# Interface changes in a minibinder for a Sorangium MAM domain-containing protein

The target was a MAM domain-containing protein from Sorangium.

Target sequence: MKTWIGRAAVLCGLTAAACTPGPADAPWLAEGDGSLALDWAAASPTAFRGAPGNVDPSAPCSARVLFTEAFADNTTRWSLAAGWEIGPARASSDQRAGFPDPASDHTGAGDDGVAGVVLGGSPSVTAPHPQRYLTSPAVDALVSGRVTLSFWRWLNTTYRNKARVEVFDGSRWRIVYESPHDDVTESGWKRVTYDLTPYKSPSLRVRFGYSAVIAFGGAPMSGWNIDDVQISACR

Starting minibinder: GFFRLYGGFSPEEQLQKYLKVILKYARKRRAARRRRASGEKISEEQEDQDEANEELLLDLIEAASEIAEDFDFPDYLRLLARLAQ

Co-folded model of the target and the binder:
Amino acid sequence: MKTWIGRAAVLCGLTAAACTPGPADAPWLAEGDGSLALDWAAASPTAFRGAPGNVDPSAPCSARVLFTEAFADNTTRWSLAAGWEIGPARASSDQRAGFPDPASDHTGAGDDGVAGVVLGGSPSVTAPHPQRYLTSPAVDALVSGRVTLSFWRWLNTTYRNKARVEVFDGSRWRIVYESPHDDVTESGWKRVTYDLTPYKSPSLRVRFGYSAVIAFGGAPMSGWNIDDVQISACR
Amino acid sequence: GFFRLYGGFSPEEQLQKYLKVILKYARKRRAARRRRASGEKISEEQEDQDEANEELLLDLIEAASEIAEDFDFPDYLRLLARLAQ
């Protein structure tokens, strides 16, 4: 029997050599890491597109914005662990696999600001590190209705380097996304959405994490970039 | 041949480099376990860091074990298995 040694081995432990515990065995870690998020997002964004206006009794709820961030600067005071930057999007050329960092932000809002791990470059493959986070200010999300996080991402990572989205529910951090145990490569901005309703609190925060395990002969990828974060309520 | 960036390492050289970092984080895990056993109050920040460090340790052991399996280094596999506990 071939098993992983780390926490994936703990999850599997019981099965034949073909067992690969971790992302494939955990719904929040599955391939198509956007598929779980897309189930949640499809209900929200699709509901607003093409809606017949505010008079249709079957129309979806109207979203109320609780927090928005375009990363034009850091006046909202995000906390940046080592490697995270807020600034103009810059294409990279040092990756050996996947696609470069974006040359421009996702929006035509008149700025090029994004948040990302090593903008215009790839995270190091010689200095492994634990999850390091870009962390939002507190948001009062103790409101009626469904609470939703959306943002645009551009992600290029090996299966050993984990991208993570976490939410502080007032007492602890909860993982709502972790990149699968598989490579993820993206050559364009992708909108993702997560239901935060279970995590409502007057002091809700979100954080974006990246860890680096690939080292010593691995091929660097460009990491990830994030733009246009929005937290909204919908009744 | 990737040998200017991170190539040029034989599989055993890669394992030795992984082990150096693994031992660093194994010491951090030992320290965290001693803090929990001592009854010391541990801040949320310290708990968050201890958890992240242990996750990295286990991920590094997994990466090194894949190399040791693929290139048939059973002594390294035994050492890594002990470090995973």
């Amino acid at each position: 029997m071939k098993t992983w040694i780390g926490r994936a081995a703990v999850l599997c432990g019981l099965t034949a050599a073909a067992c690969t515990p971790g992302p494939a065995d955990a719904p929040w870690l599955a391939e198509g890491d956007g598929s779980l998020a897309l189930d949640w997002a499809a209900a929200s964004p699709t509901a607003f597109r093409g809606a017949p206006g505010n008079v249709d009794p079957s129309a979806p709820c109207s979203a109320r914005v609780l927090f928005t961030e375009a990363f034009a600067d850091n006046t909202t005071r995000w906390s940046l662990a080592a490697g995270w930057e807020i600034g103009p999007a810059r294409a990279s050329s040092d990756q050996r696999a996947g696609f470069p960092d974006p040359a421009s932000d996702h929006t035509g809002a008149g700025d090029d600001g994004v948040a990302g791990v090593v903008l215009g470059g790839s995270p190091s493959v010689t200095a492994p590190h634990p999850q390091r986070y870009l962390t939002s200010p507190a948001v009062d999300a103790l409101v009626s209705g469904r609470v939703t996080l959306s943002f645009w991402r551009w992600l290029n990572t090996t299966y050993r380097n984990k991208a993570r989205v976490e939410v502080f529910d007032g007492s602890r951090w909860r993982i709502v996304y972790e990149s699968p145990h598989d490579d993820v490569t993206e050559s364009g901005w992708k909108r993702v959405t997560y239901d935060l309703t279970p995590y409502k609190s007057p002091s809700l925060r979100v954080r974006f994490g990246y860890s680096a395990v690939i080292a010593f002969g691995g091929a660097p990828m460009s990491g990830w970039n994030i733009d246009d974060v929005q937290i909204s309520a919908c009744r | 041949g990737f040998f200017r960036l991170y190539g040029g390492f034989s599989p055993e050289e890669q394992l030795q480099k992984y082990l150096k970092v693994i031992l660093k984080y194994a010491r951090k895990r030992r320290a965290a376990r001693r803090r929990r056993a001592s009854g010391e109050k541990i801040s949320e920040e310290q708990e968050d860091q201890d958890e992240a460090n242990e996750e990295l340790l286990l991920d590094l052991i997994e990466a090194a074990s894949e190399i040791a399996e693929d290139f048939d280094f059973p002594d390294y596999l035994r050492l890594l298995a002990r470090l995973a506990q």

All structures and binding effects described here were computed, not measured.

## The second helix

The first mutant, Ala52Phe + Leu60Asn, changed the binder's second helix, where Ala52 grazed target Pro130 and Leu60 rested against target Pro128 and Val213. The modelled interface deteriorated sharply, and the binder could not be placed reliably. A polar amide probably suited that nonpolar patch poorly, though the bulky phenylalanine may also have interfered.

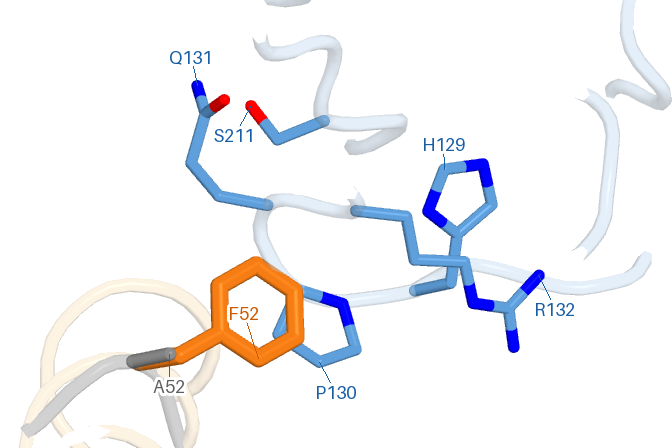
Ala52Phe is overlaid on the earlier pose near target His129, Pro130 and Gln131, with the old side chain gray, the new one orange and target residues blue. Here and below, any dashes link polar atoms that lie close in one sampled model; the text follows the consensus of the predictions, so the two can differ.

Next came Ala63Asn + Glu66Arg + Glu69Gln. Ala63 lay against target Arg160, Glu66 formed a salt bridge with that arginine and a hydrogen bond with target Tyr159, and Glu69 brushed target Thr3. This mutant was predicted to bind far more weakly than the starting design, still the current lead. No dependable complex emerged, plausibly because the charge reversal set arginine against arginine.

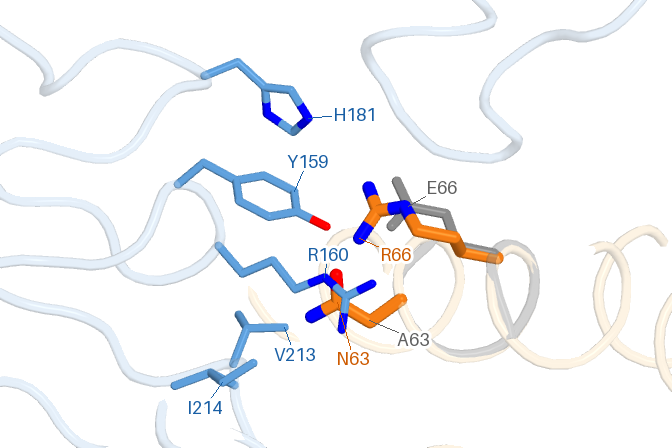
Glu66Arg and Ala63Asn are overlaid on the earlier pose beside target Tyr159 and Arg160.

## The N-terminal loop and the helices

Phe2Arg + Tyr6Glu altered the binder's opening loop. Phe2 had no persistent partner, while Tyr6 contacted target Val125 and Gly217, sharing a backbone hydrogen bond with the latter. Predicted binding was essentially unchanged, so the replacements were not kept. In an adjusted pose, Glu6 met target Ala219, and Arg2 reached target Tyr159 and paired with target Asp182, perhaps offsetting the tyrosine's loss.

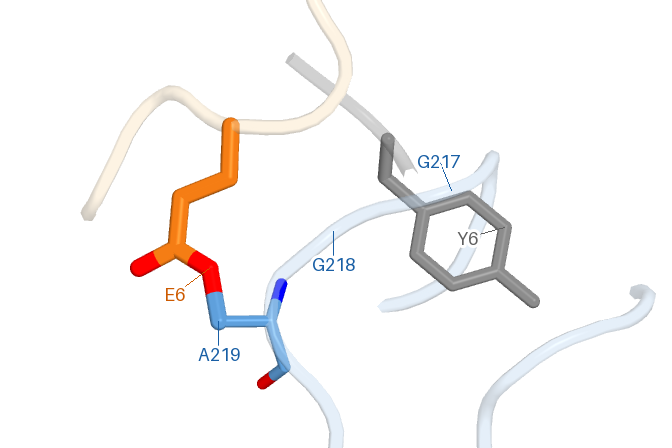
Tyr6Glu is shown in the new pose near target Gly217, Gly218 and Ala219.

Asp48Leu + Glu62Val + Glu69Arg removed second-helix acids that lightly touched target Arg207, His181 and Thr3, respectively. The modelled interaction got much weaker. The binder docked differently, with Val62 skimming target Arg160 and the other new residues finding no lasting partner. Losing negative charge near an arginine-bearing surface may have mattered more than those faint contacts suggested.

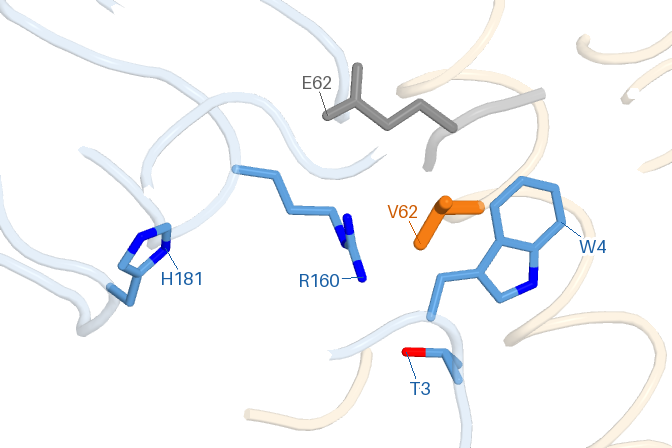
Glu62Val is shown with target Thr3, Trp4, Arg160 and His181.

In Tyr18Phe + Tyr25Phe + Asp70Glu, first-helix Tyr18 had hydrogen-bonded to the backbone of target Val213 and Ala215 while leaning on Ala215 and Phe216. Tyr25 had grazed target Pro128 and Pro130, and Asp70 had no regular contact. The mutant was expected to be a weaker binder. The pose moved, leaving Phe18 against target Phe216, Phe25 against target Pro130 and Glu70 unengaged. Phenylalanine lacks the hydroxyl needed for Tyr18's hydrogen bonds, a likely cost.

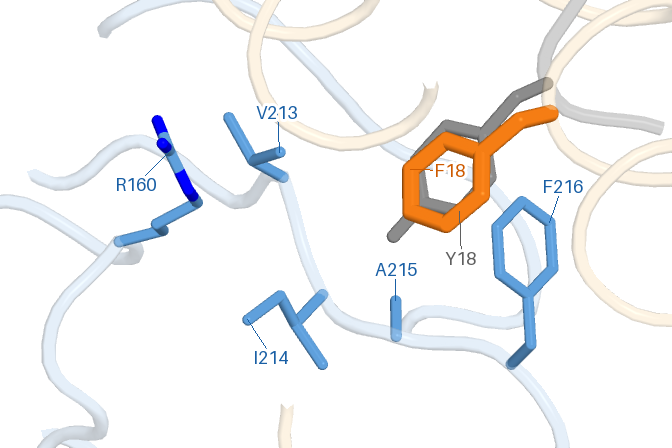
Tyr18Phe is shown beside target Val213, Ile214, Ala215 and Phe216.

Tyr6Leu + Glu55Trp replaced the loop tyrosine bonded to target Gly217 and the second-helix glutamate that formed a salt bridge with target Arg164. The modelled interface deteriorated. The binder shifted and neither new residue held a contact, so the added hydrophobic surface apparently bought nothing in exchange for the lost interactions.

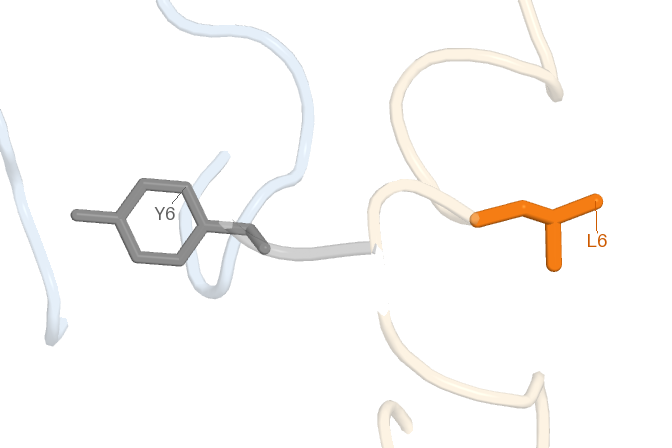
Tyr6Leu is shown in the new pose, with no target residue close enough to draw.

Tyr18Phe + Gln49Asn + Glu62Tyr again removed the hydroxyl bonded to the target backbone, along with side chains that brushed target Pro130 and His181. Binding was predicted to be weaker. Phe18 kept target Phe216, Asn49 lost contact, and Tyr62 found target Trp40. As the binder moved, its Tyr6 and Glu66 lost their hydrogen bonds to target Gly217 and Tyr159, suggesting that the disturbance spread across the interface.

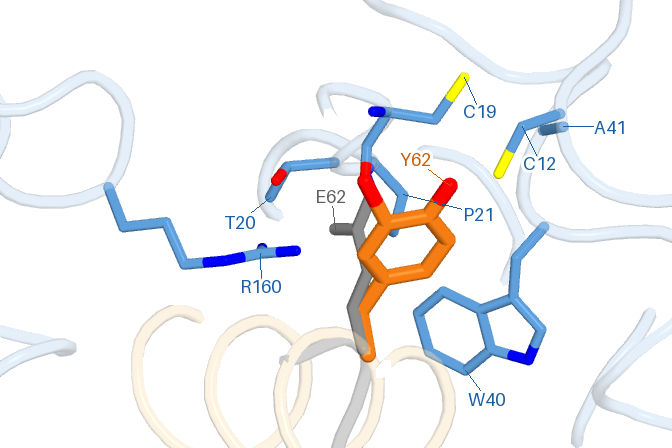
Glu62Tyr is shown in the new pose near target Trp40, Ala41 and Arg160.

## Around target Arg160 and Arg164

Ala63Tyr + Ser65Asn changed the small residue against target Arg160 and a nearby serine with no steady partner. This mutant was predicted to bind far more tightly and became the current lead. In a different docking arrangement, Tyr63 lay against target Arg160, Val213 and Ile214, whereas Asn65 only skimmed target Leu11. The ring probably mattered most, covering nonpolar surface beyond alanine's reach, although neither replacement was tested alone.

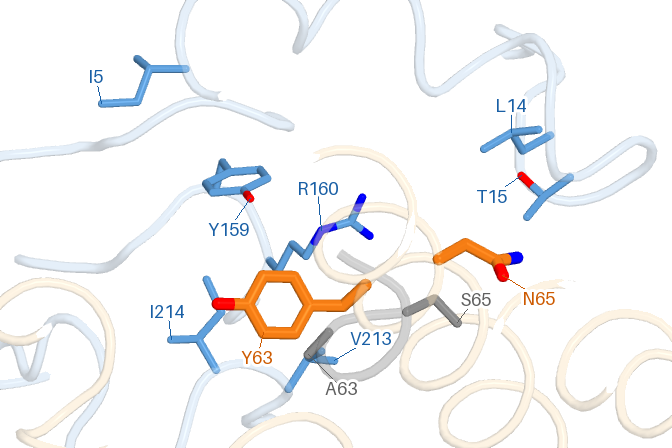
Ala63Tyr and Ser65Asn are shown with target residues including Arg160, Val213 and Ile214.

On this new background came Phe2Tyr + Glu55Asp. Phe2 was unengaged, and Glu55 paired with target Arg164 while sitting near the like-charged target Glu178. The modelled interaction stayed about as strong, and the current lead stood. With some movement of the binder, Tyr2 remained free and the shorter Asp55 just reached the arginine. Less repulsion may have balanced the lost salt bridge.

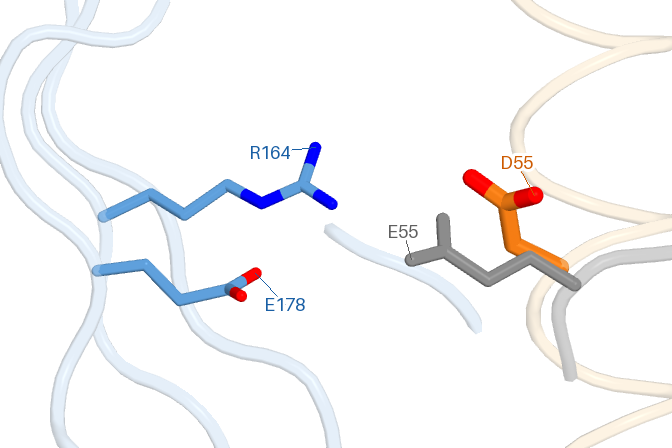
Glu55Asp is shown with target Arg164 and Glu178.

Asp59Glu + Tyr63Pro lengthened an acid resting on target Val213 and removed the ring spanning target Arg160, Val213 and Ile214. The result was expected to be a much weaker binder. Both new residues contacted target Val213 in a changed orientation. Proline gave up the ring's other partners and, lacking a backbone amide hydrogen, probably distorted the helix.

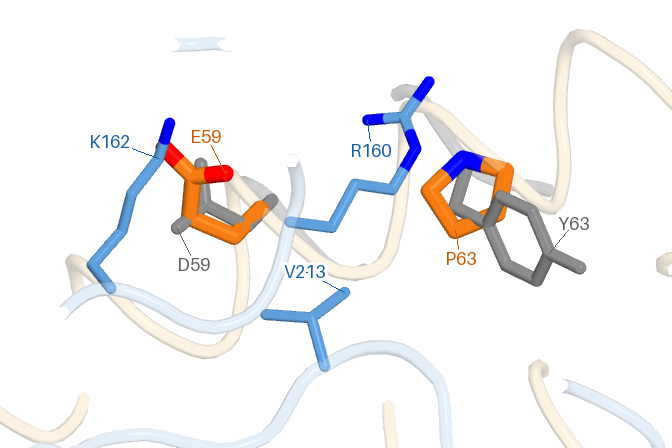
Tyr63Pro and Asp59Glu are shown in the new pose near target Arg160, Lys162 and Val213.

Phe2Ile + Gly7Ala + Tyr63Gly changed the same tyrosine, the unengaged Phe2, and a loop glycine that grazed target Arg96 and Phe216 through Gly218. The modelled interface deteriorated greatly. Ile2 found no partner, Ala7 brushed target Arg96 and Gly217, and Gly63 scarcely reached target Arg160. The binder slid, and its Tyr18 left target Pro128. Loss of the ring at 63 again seemed the likeliest cause.

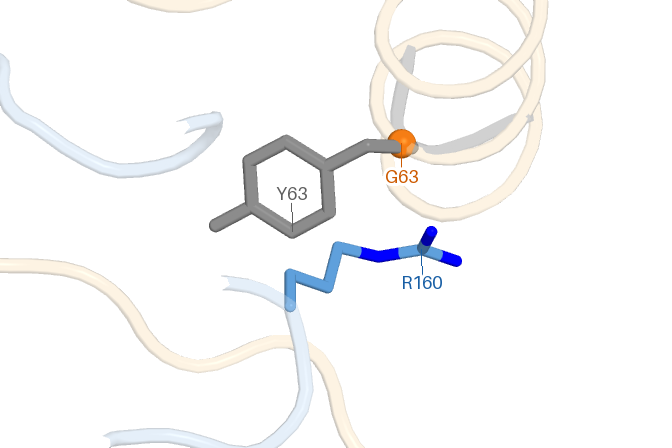
Tyr63Gly is shown in the new pose beside target Arg160.

## The target's Phe216 loop and Pro130

Leu5Phe + Gln14Val + Ala52Asn touched the loop and both helices. Leu5 had skimmed target Arg96, Gly218 and Ala219, Gln14 had hydrogen-bonded to the backbone of target Phe216, and Ala52 had grazed target Pro130. The modelled interaction got stronger, making this the current lead. Phe5 settled against target Gly217, Val14 only brushed target Phe216, and Asn52 lightly met target Pro130, Gln131, Tyr133 and Arg164. As the binder resettled, its Tyr25 closed onto target Pro130 and its Asp48 paired with target Arg207, while its Asp59 left target Val213. The gain may have come from this overall fit, and could not be assigned to any one replacement.

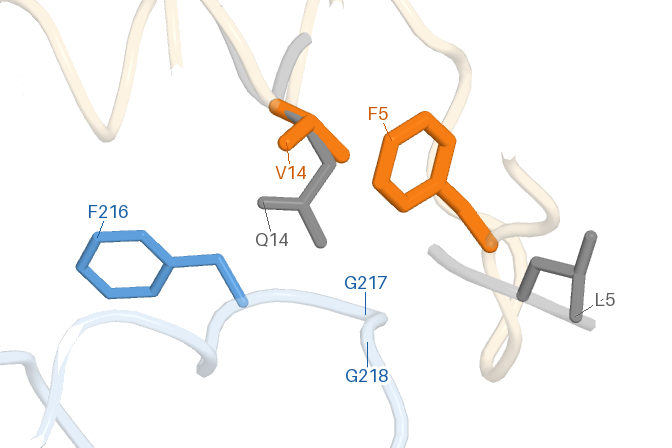
Leu5Phe and Gln14Val are shown in the new pose near target Phe216, Gly217 and Gly218.

Tyr18Pro + Leu60Val followed. Both original residues contacted target Pro128 and Val213, and Tyr18 also lay against target Phe216 and kept its hydrogen bonds to the target backbone. The mutant was predicted to bind much more weakly, and its position became uncertain. Proline probably disrupted the first helix as well as removing those bonds, while the shorter valine may have loosened the packing.

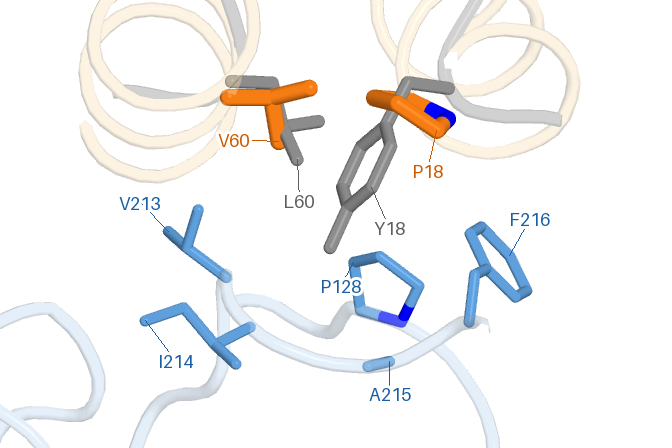
Tyr18Pro and Leu60Val are overlaid on the earlier pose near target Pro128, Val213 and Phe216.

Tyr18Phe + Glu54Leu combined a change to that hydrogen-bonding tyrosine with one at a glutamate lacking any stable target contact. The modelled interface deteriorated severely, leaving no credible placement. Every mutant carrying Phe18 had lost ground, which pointed to the hydroxyl, although an indirect effect of Leu54 remained possible.

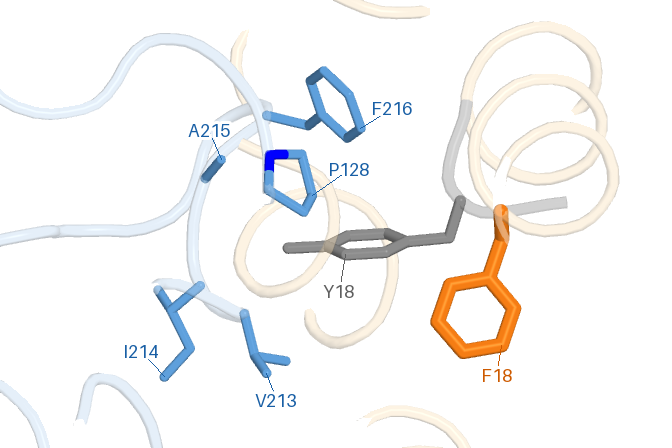
Tyr18Phe is overlaid on the earlier pose beside target Pro128 and Val213 through Phe216.

Tyr25Lys + Glu55Asp + Glu66Gln changed the ring on target Pro130 and the glutamates paired with target Arg164 and Arg160, respectively. This was expected to be a far weaker binder, and no trustworthy complex was obtained. Since Asp55 had been tolerated earlier, suspicion fell on losing the ring and neutralizing Glu66, though the effects may have compounded.

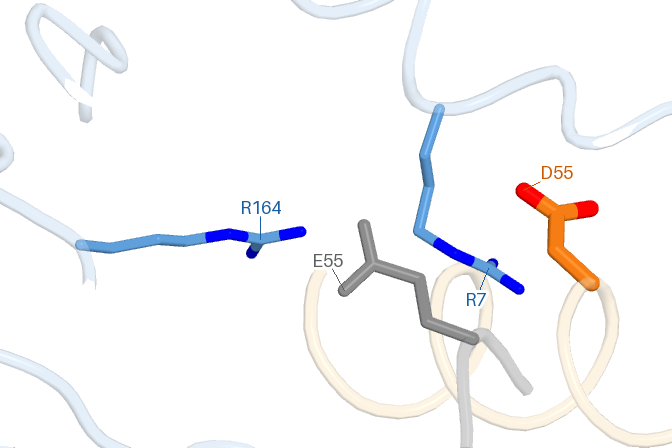
Glu55Asp is overlaid on the earlier pose with target Arg7 and Arg164.

## What the target favors

The best design carried Leu5Phe + Gln14Val + Ala52Asn + Ala63Tyr + Ser65Asn. It was predicted to bind far more tightly than the start, with a confidently modelled interface.

Final sequence: GFFRFYGGFSPEEVLQKYLKVILKYARKRRAARRRRASGEKISEEQEDQDENNEELLLDLIEYANEIAEDFDFPDYLRLLARLAQ

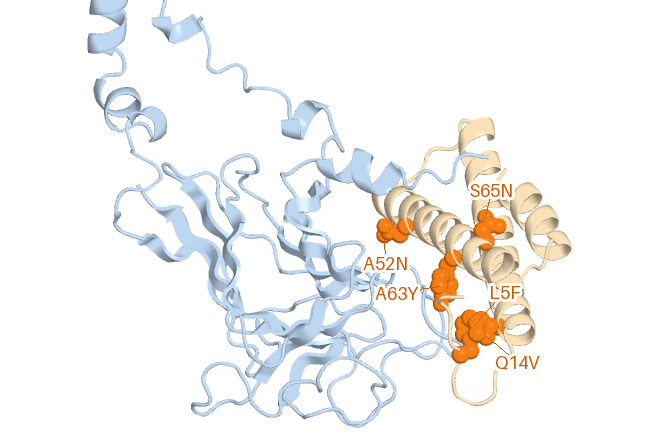
The final complex is shown with the target pale blue, the binder pale orange and side chains that differ from the start as orange spheres.

The predictions favored tyrosine at binder position 18, bonding to the backbone of target Val213 and Ala215, and a large ring such as tyrosine at 63, covering target Arg160, Val213 and Ile214. Around these, the binder's nonpolar Val21, Tyr25, Leu56 and Leu60 covered the target's Pro128 to Pro130 stretch, while its aromatic Phe5, Tyr6 and Phe9 lay along target Gly217 and Gly218. Binder acids suited the target's arginines: Asp48 at Arg207, Glu55 at Arg164, and Glu62 and Glu66 at Arg160, with some latitude at 55.

The models argued against losing the Tyr18 hydroxyl, shrinking Tyr63 or Leu60, putting proline into the helices, and neutralizing or reversing the acids facing target Arg160. Because replacements always came in combination, each of these preferences remained an inference.